# Mutating a minibinder against 2-C-methyl-D-erythritol 4-phosphate cytidylyltransferase

Target, from Gammaproteobacteria: MNPIQRNSDRCWSVVPAAGNGSRMQAVLPKQYLTLNNKTVIELTLGKLLHIAEISGVVVCHADSDTRFGELAIAKHPRIFAAIGGTERAHSVFNGLGYLRDMAQSDDADWVMVHDAARPCVSHASLERLLGHCRKTGRGAILASPVADTLKRQQANTPIITETVSRDNLWQAHTPQCFRLGELHAALKAALSTGVAITDEASAIEHCGGSVDLIEDSRDNIKITRPEDLALAGFILGQQALNW

Starting minibinder, 94 residues: HLSDEEQRAVDEARIAELEARLDELFRQYDAVDPSDRERRRDLIAQIIEALSEVFEIVEAMKEREVDPARVAELQAWLDELLDQFADLIGQPRR

Computed backbone of the complex, before any changes:
């Protein structure tokens, strides 16, 4: 039951950053790898802080994380820290809880959930995403159309069973933007029932909510492998030249 | 465009202005009716804006390697303001 519907133009961000980034024996989580003399997470947070309409950013880091607090940006007045959980969804849930405990937040406020390892998101995409949510009242995600032909594998074999149509298929990016109360409730439900979710949109979908697509550049890469770091550096360099 | 000396003078003048503004904003917030949520949120936004500018000025001074004693003094003052702000919004820093 939804007894009260309110509109808010305020926006927050939650950045899950409690993931280990470990591919066995990796000592340094990938959001702490350096690029252009800054950590990946600093570059990512800088993109969010550049948006004046984002009232604050909650970074959800592991309880054992001793690095985040050492970064100068951790003291920025719009940066807040919360303890994340064992999985990405738990970290996001904890960050939303942190926001809900703040005196200045409201369940009607917008929240952008954004990966710590996506430093290349553009200002234009962030503005289109927030603008869409404000105008329509609906949640939305950044995404790009699938570019390559998709194949289905016979499980655990090298055998291709079919070519999957990419018509109307998209690769989800972040940020993903939803109303604070709605997203918190959706994640609570998904976590309590054990439904597998991979992103914030899937939690909303599970609860029967609708999610809009906002086309994003393929340049909004997630750094998951070492070669992605060099590509991110090139993209960031091009962004500085092309505004 | 500005020499380091000229930029230092601009920064110090702006910091003095921001200090006066932050004192007034905190005073206004303490006086606001807690039930007036929009006024409270507006004041918080203005405090964040002012603190963010102080933060950015101090970080730029560190990068230019300006007078380390003065930078340390400004950083301590900023840390006190950030603690005060965290208490004000009910989100104490660790």
């Amino acid at each position: 039951m939804n007894p009260i519907q309110r509109n808010s133009d305020r926006c927050w961000s939650v950045v899950p950053a409690a993931g280990n980034g470990s591919r066995m024996q990796a000592v340094l989580p990938k959001q702490y790898l350096t690029l252009n003399n800054k950590t990946v997470i600093e570059l990512t947070l800088g993109k969010l802080l550049h948006i004046a309409e984002i009232s604050g950013v909650v970074v959800c880091h592991a309880d054992s994380d001793t690095r985040f607090g050492e970064l100068a940006i951790a003291k920025h007045p719009r940066i807040f820290a919360a303890i994340g959980g064992t999985e990405r969804a738990h970290s996001v849930f904890n960050g939303l809880g942190y926001l809900r405990d703040m005196a200045q937040s409201d369940d009607a406020d917008w929240v952008m959930v954004h990966d710590a390892a996506r430093p290349c998101v553009s200002h234009a995409s962030l503005e289109r995403l927030l603008g869409h949510c404000r105008k329509t009242g609906r949640g939305a995600i950044l995404a790009s159309p699938v570019a390559d032909t998709l194949k289905r594998q016979q499980a655990n074999t090298p055998i291709i069973t079919e070519t999957v149509s990419r018509d109307n298929l998209w690769q989800a990016h972040t940020p993903q933007c939803f109303r604070l109360g709605e997203l918190h409730a959706a994640l609570k439900a998904a976590l309590s029932t054990g439904v597998a979710i991979t992103d914030e949109a899937s939690a909303i979908e599970h609860c029967g909510g609708s999610v809009d697509l906002i086309e994003d550049s393929r340049d909004n890469i997630k750094i998951t492998r070492p070669e992605d770091l060099a590509l991110a550096g090139f993209i960031l360099g091009q962004q500085a030249l092309n505004w | 465009h500005l020499s380091d000396e000229e930029q230092r003078a601009v920064d110090e003048a702006r910091i003095a202005e921001l200090e006066a503004r932050l004192d007034e904003l905190f005073r206004q917030y303490d006086a606001v009716d807690p039930s007036d949520r929009e006024r409270r949120r507006d004041l918080i936004a203005q405090i964040i804006e002012a603190l963010s500018e102080v933060f950015e000025i101090v970080e730029a001074m560190k990068e230019r390697e300006v007078d380390p004693a003065r930078v340390a003094e400004l950083q301590a003052w900023l840390d006190e303001l950030l603690d005060q702000f965290a208490d004000l919004i009910g989100q104490p820093r660790r």

The site on this enzyme centred on a stretch from Ala72 to Phe80, including the His76–Pro77–Arg78 loop, and a polar patch formed by Arg10 and Gln104 to Asp106. The binder faced it mainly with helices 2 and 3. All structures and outcomes here were computed, not measured, with each effect judged at the predicted interface.

Each mutant was built from, and compared with, the best design so far, called the parent sequence.

## 1. I48N and Q91A

With I48N and Q91A made, the binder was predicted to bind worse. Binder Ile48, on helix 2, had rested against target Arg78, while Gln91, in a loop, had hydrogen-bonded to target Tyr98 and touched Met102. The mutant could not be placed reliably, and either change may have been responsible.

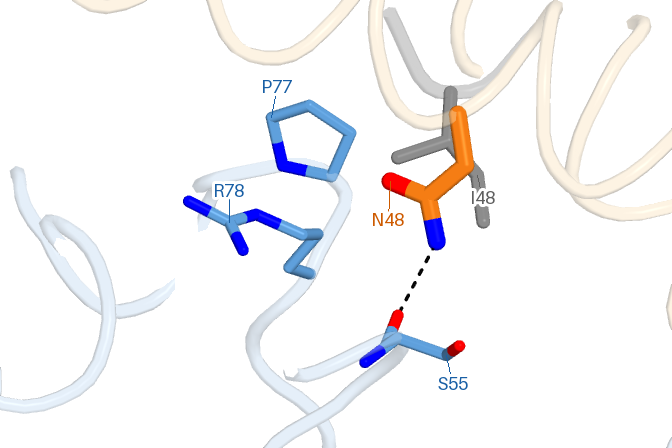
I48N near target Ser55, Pro77 and Arg78, with the old side chain gray, the new one orange and target residues blue. Dashes in these pictures mark polar contacts in a single prediction; the text counts only contacts that most of the models share.

## 2. F55E and Q91I

The F55E and Q91I substitutions greatly reduced predicted affinity. Binder Phe55, on helix 2, had covered target Ala72, Lys75, His76 and Pro77. No dependable pose emerged, but burying a carboxylate there would probably be costly, and isoleucine could not reproduce the side-chain hydrogen bond of binder Gln91.

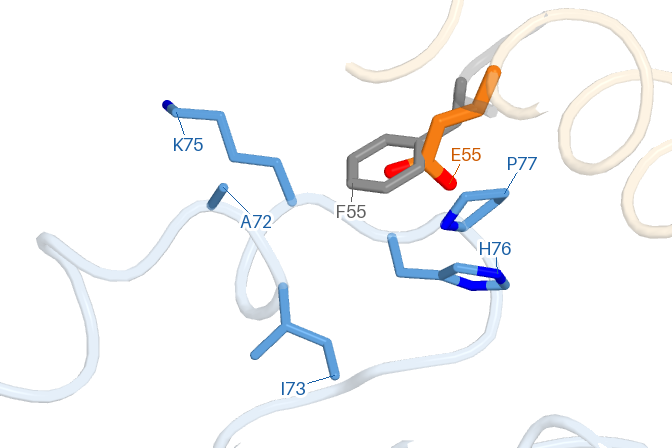
F55E beside target Ala72, Ile73, Lys75, His76 and Pro77.

## 3. I48R and F55Y

I48R with F55Y, compared with the parent sequence, was predicted to reduce affinity sharply. One mutation put a positive charge near target Arg78, and the other added a hydroxyl to the ring lying on target Pro77. The binding mode was uncertain, and their effects could not be separated.

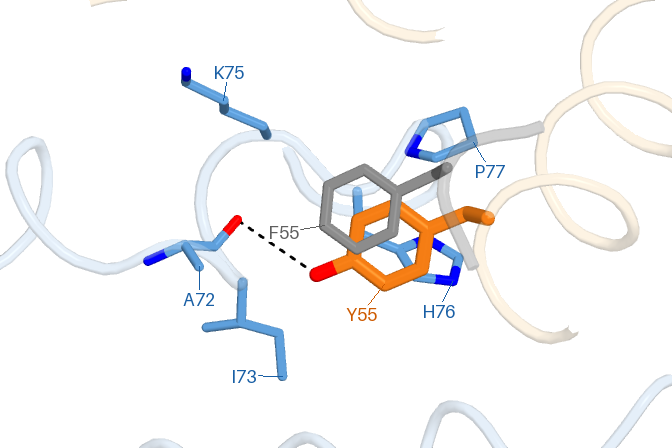
F55Y beside target Ala72, Ile73, Lys75, His76 and Pro77.

## 4. I48W and S52Q

I48W and S52Q were evaluated together, and the prediction was strongly unfavorable. Binder Ser52, one helical turn from Ile48, had only grazed target His76, Pro77 and Arg78. Enlarging both side chains may have crowded that loop, although no reliable pose was available to confirm it.

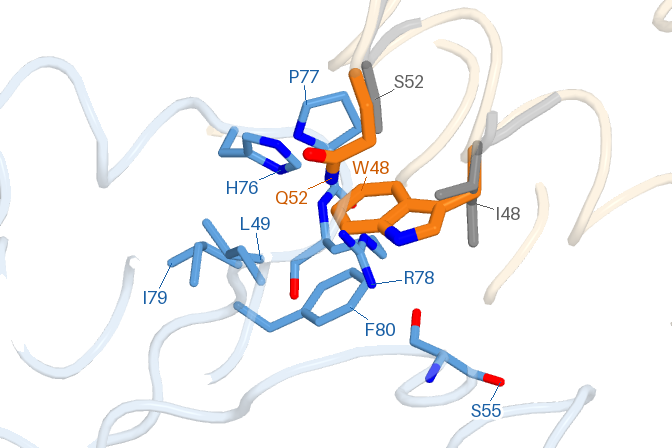
I48W and S52Q laid onto the parent's pose, with target Leu49, Ser55, His76, Pro77, Arg78, Ile79 and Phe80.

## 5. A45S

Once A45S was in the sequence, predicted affinity was essentially unchanged. Binder Ala45, on helix 2, had made no lasting contact, and serine merely brushed target Arg10. A hydroxyl at this margin apparently added little, and it was not kept.

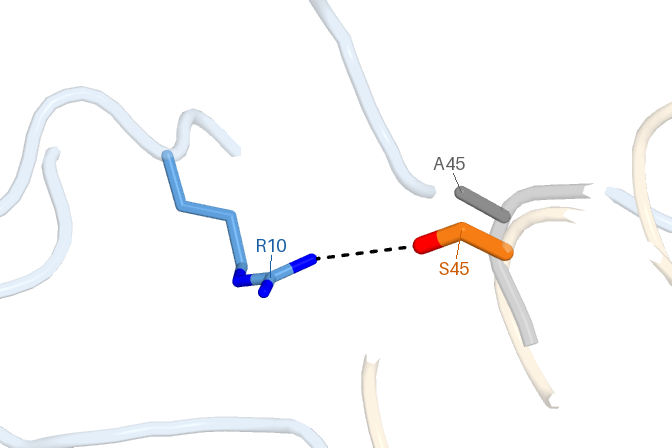
A45S near target Arg10.

## 6. R41K and E56P

With R41K and E56P made, the binder was expected to bind far worse. Binder Arg41 had formed a salt bridge with target Asp106 and hydrogen-bonded to the backbone of Gln104 and Ser105, while binder Glu56 had just reached target His76. No clear pose remained. Lysine may have lacked arginine's hydrogen-bonding geometry, or proline may have distorted helix 2.

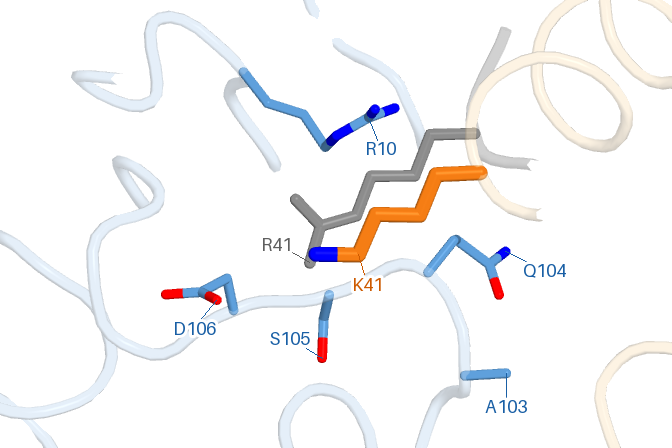
R41K among target Arg10, Ala103, Gln104, Ser105 and Asp106.

## 7. F55R

The F55R substitution greatly reduced computed affinity and left the binder without a settled placement. This single mutation isolated position 55. A flexible, charged side chain was probably a poor replacement for a flat nonpolar ring against target Pro77, particularly beside positively charged Lys75.

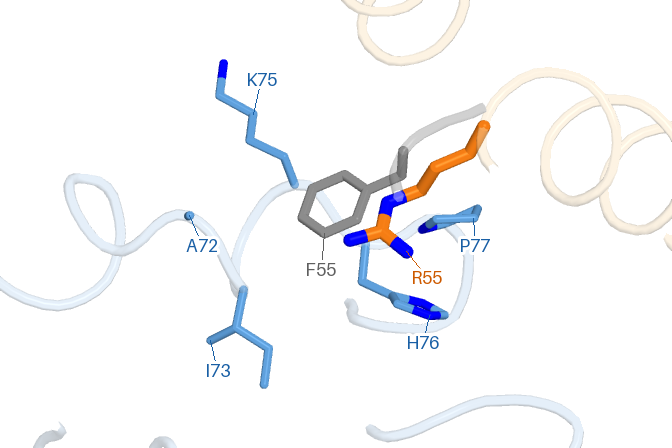
F55R beside target Ala72, Ile73, Lys75, His76 and Pro77.

## 8. F55Y and F85Y

F55Y with F85Y, relative to the parent sequence, was predicted to reduce affinity. Binder Phe85, on helix 3, had leaned on target Phe80, much as Phe55 did on target Pro77. Each ring gained a hydroxyl, which may have been costly to bury, but the pose was unresolved and neither mutation could be singled out.

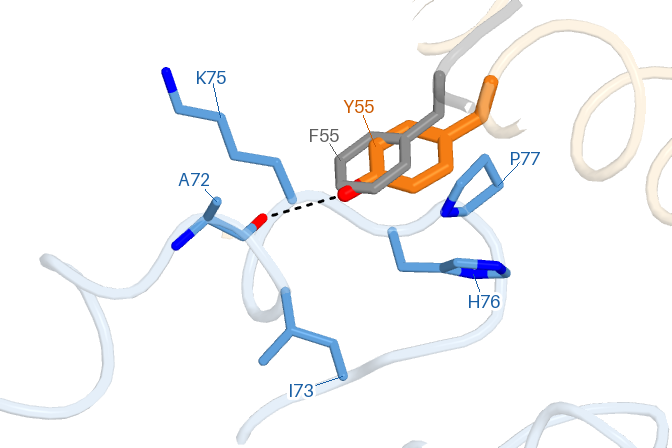
F55Y with target Ala72, Ile73, Lys75, His76 and Pro77.

## 9. R41Y and E49L

R41Y and E49L were evaluated for binding, and the prediction was favorable. Binder Tyr41 gave up the salt bridge to target Asp106 but stayed against Gln104, hydrogen-bonded to the Ala103 backbone and removed a positive charge from beside Arg10. Further along helix 2, where Glu49 had lacked a regular partner, Leu49 settled against target Ala52 and Arg78.

Binder Ile48 also reached target Pro77, and binder Glu56 hydrogen-bonded to target His76. Meanwhile, binder Asp79 lost its salt bridge to target Lys75, Ile89 its contact with target Phe80, and Gln91 a hydrogen bond to target Tyr98. Reduced repulsion, new nonpolar packing or both may have outweighed these losses. This mutant became the parent sequence.

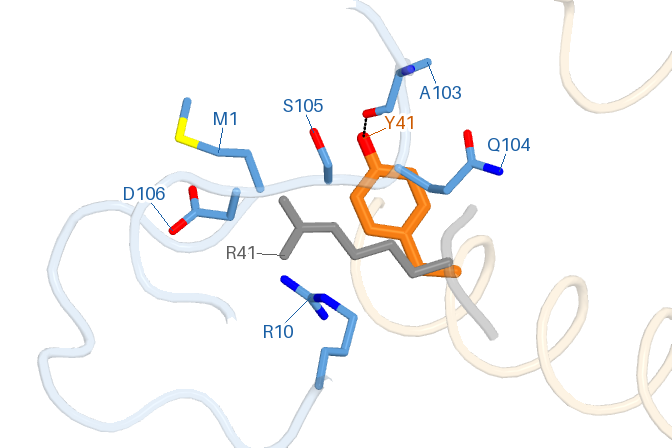
R41Y among target Met1, Arg10, Ala103, Gln104, Ser105 and Asp106.

## 10. R37K and I89M

Once R37K and I89M were present, modelled affinity was lower. Neither residue at binder position 37 engaged the target consistently. Met89, on helix 3, met target Gln104 more fully than isoleucine had, but binder Ile48 left target Pro77 and binder Leu49 left target Ala52 and Arg78. The local gain apparently failed to repay those losses.

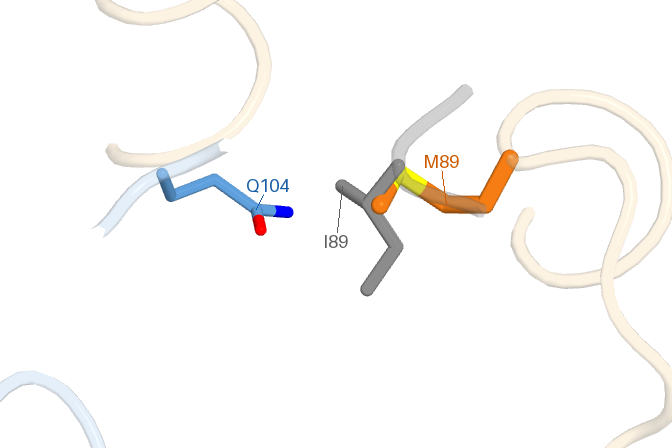
I89M beside target Gln104.

## 11. R37Y and F55I

With R37Y and F55I made, the binder was predicted to bind about equally well. It adopted a different pose, in which binder Tyr37 hydrogen-bonded to target Gln5 and lay against Glu182, while binder Ile55 had no stable contact. The tie therefore did not show that isoleucine could fill phenylalanine's role, and the parent sequence stayed.

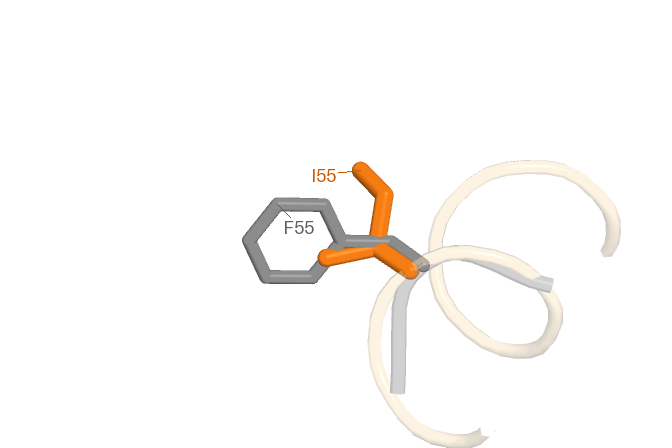
F55I, with the parent binder laid onto the mutant's pose.

## 12. F55A and R94L

The F55A and R94L substitutions severely reduced predicted affinity and gave no trustworthy pose. Alanine removed the ring covering target Lys75, His76 and Pro77, whereas the binder's terminal Arg94 had held no steady contact. Losing the ring was the likelier cause, though it was not tested alone.

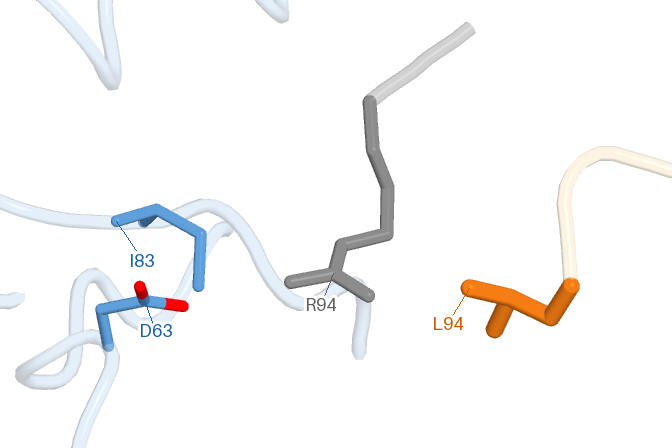
R94L laid onto the parent's pose, near target Asp63 and Ile83.

## 13. S52F and R94W

S52F with R94W, compared with the parent sequence, was predicted to weaken binding greatly. As in mutant 4, a larger residue replaced the binder's small serine beside target His76 to Arg78, and the pose became uncertain. Crowding would fit both results, but each involved a second mutation.

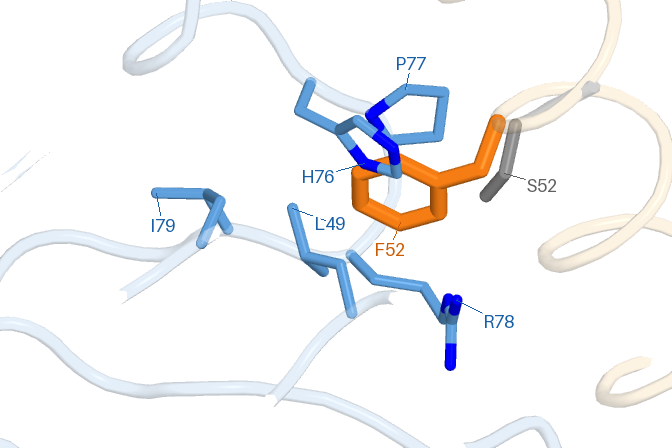
S52F laid onto the parent's pose, with target Leu49, His76, Pro77, Arg78 and Ile79.

## 14. F55D and E56L

F55D and E56L were assessed together, and the computed verdict was strongly unfavorable. Aspartate put a charge where the binder's ring had met target Pro77, and leucine could not keep the hydrogen bond from binder Glu56 to target His76. Either might explain why no convincing complex emerged.

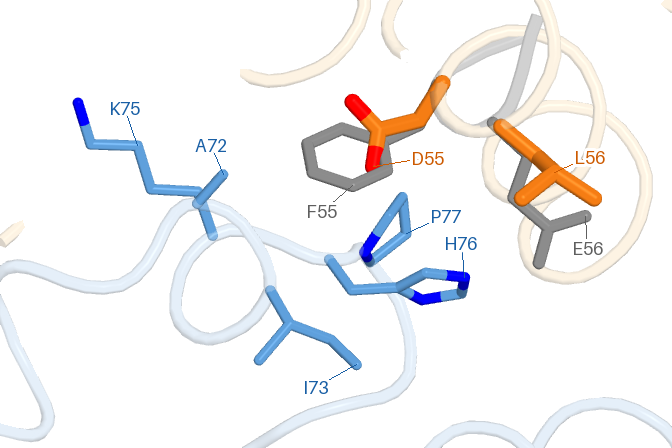
F55D and E56L laid onto the parent's pose, with target Ala72, Ile73, Lys75, His76 and Pro77.

## 15. I48R

Once I48R was in the sequence, predicted affinity was far higher. Binder Arg48 kept isoleucine's contacts with target Pro77 and Arg78 and extended to Phe80. Its long chain probably supplied the reach, and its guanidinium group may have suited the aromatic ring.

The same mutation had fared badly in mutant 3, alongside F55Y and on an earlier parent, showing how context can hide a useful change. I48R was carried forward.

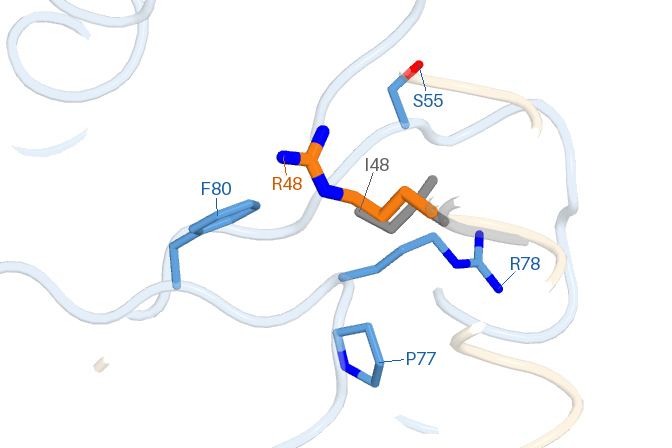
I48R near target Ser55, Pro77, Arg78 and Phe80.

## 16. F55W

With F55W made, the binder was expected to bind about as well as before. Tryptophan retained target Lys75, His76 and Pro77 and added Ala72 and Ile73. Binder Ser52 gained contact with target Pro77 but lost a hydrogen bond to Arg78, perhaps offsetting the wider coverage. The parent sequence kept phenylalanine.

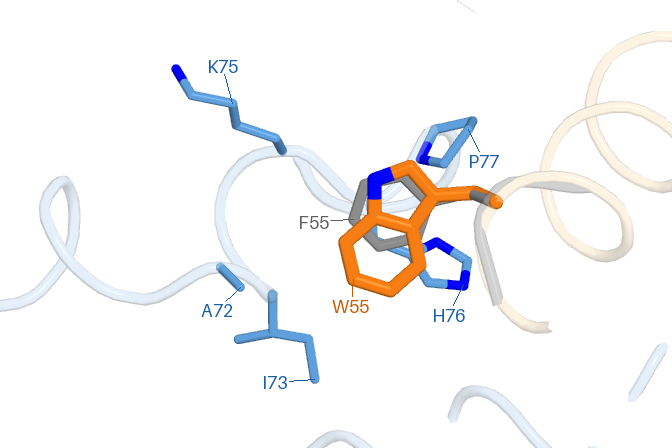
F55W beside target Ala72, Ile73, Lys75, His76 and Pro77.

## 17. L49D

The L49D substitution sharply reduced predicted affinity. Aspartate abandoned leucine's contacts with target Ala52 and Arg78, binder Arg48 slipped off target Phe80, and binder Ser52 lost its hydrogen bond to target Arg78. A new salt bridge from binder Glu56 to that arginine did not compensate, suggesting that nonpolar packing at position 49 helped seat the helix.

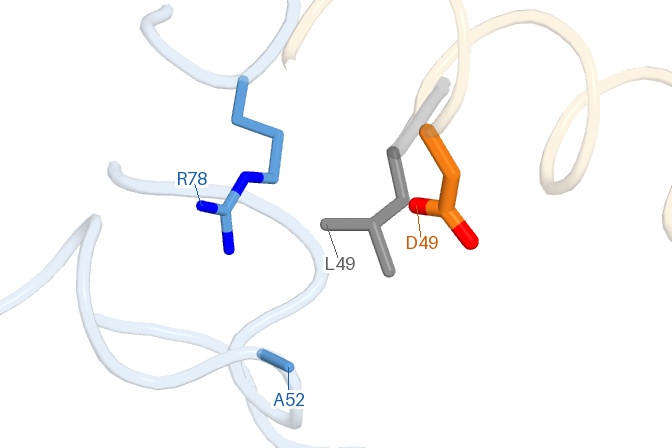
L49D near target Ala52 and Arg78.

## 18. Y41L and E63Q

Y41L with E63Q, compared with the parent sequence, was predicted to enhance affinity. Binder Leu41 stayed against target Gln104 but lost tyrosine's contacts with Ala103, and binder Gln63, also on helix 2, gave up a salt bridge to target Lys38. These losses did not explain the gain. The smaller leucine may have made room for binder Arg37, which now hydrogen-bonded to the backbone of target Ala103 and Ser105, despite approaching Arg10. Both mutations were kept.

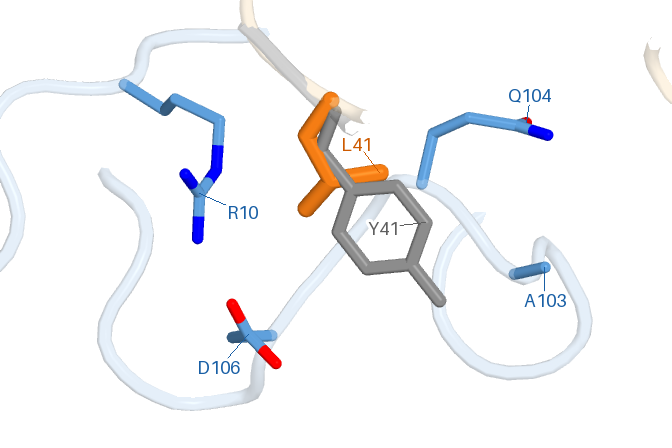
Y41L among target Arg10, Ala103, Gln104 and Asp106.

## What the target wants from a binder

Mutant 18 was the best design, with predicted binding far better than at the start. It carried R41L, I48R, E49L and E63Q.

Final sequence: HLSDEEQRAVDEARIAELEARLDELFRQYDAVDPSDRERRLDLIAQIRLALSEVFEIVEAMKQREVDPARVAELQAWLDELLDQFADLIGQPRR

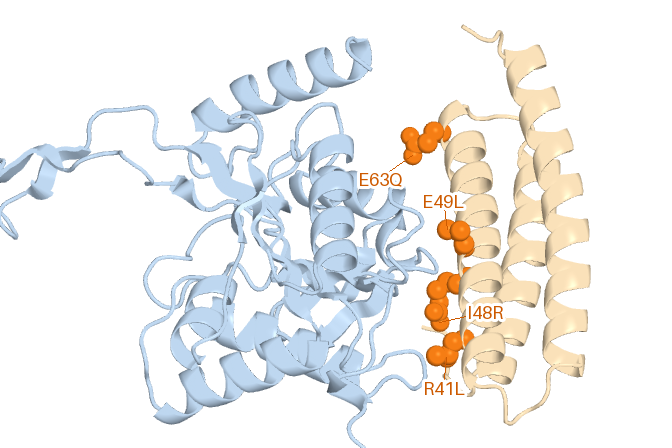
The final complex, with the target pale blue, the binder pale orange and side chains differing from the start as orange spheres.

The predictions favored a binder whose helix 2 covered the target's His76–Arg78 loop. That meant an aromatic residue, phenylalanine or tryptophan, at position 55, an arginine at 48 reaching target Phe80, and a nonpolar leucine at 49 against target Ala52 and Arg78. Binder Leu51 and Leu82 added packing around target Pro77, and binder Glu56 hydrogen-bonded to target His76.

At the polar patch, the favored design set binder Leu41 and Ile44 against target Gln104. Salt bridges joined binder Arg37 to target Asp106, and binder Glu38 to target Arg6 and Arg10.

The predictions disfavored charge at binder position 55 and aspartate at 49. On the weaker evidence of paired mutations, they also argued against alanine or tyrosine at 55, larger residues at 52 and proline within helix 2.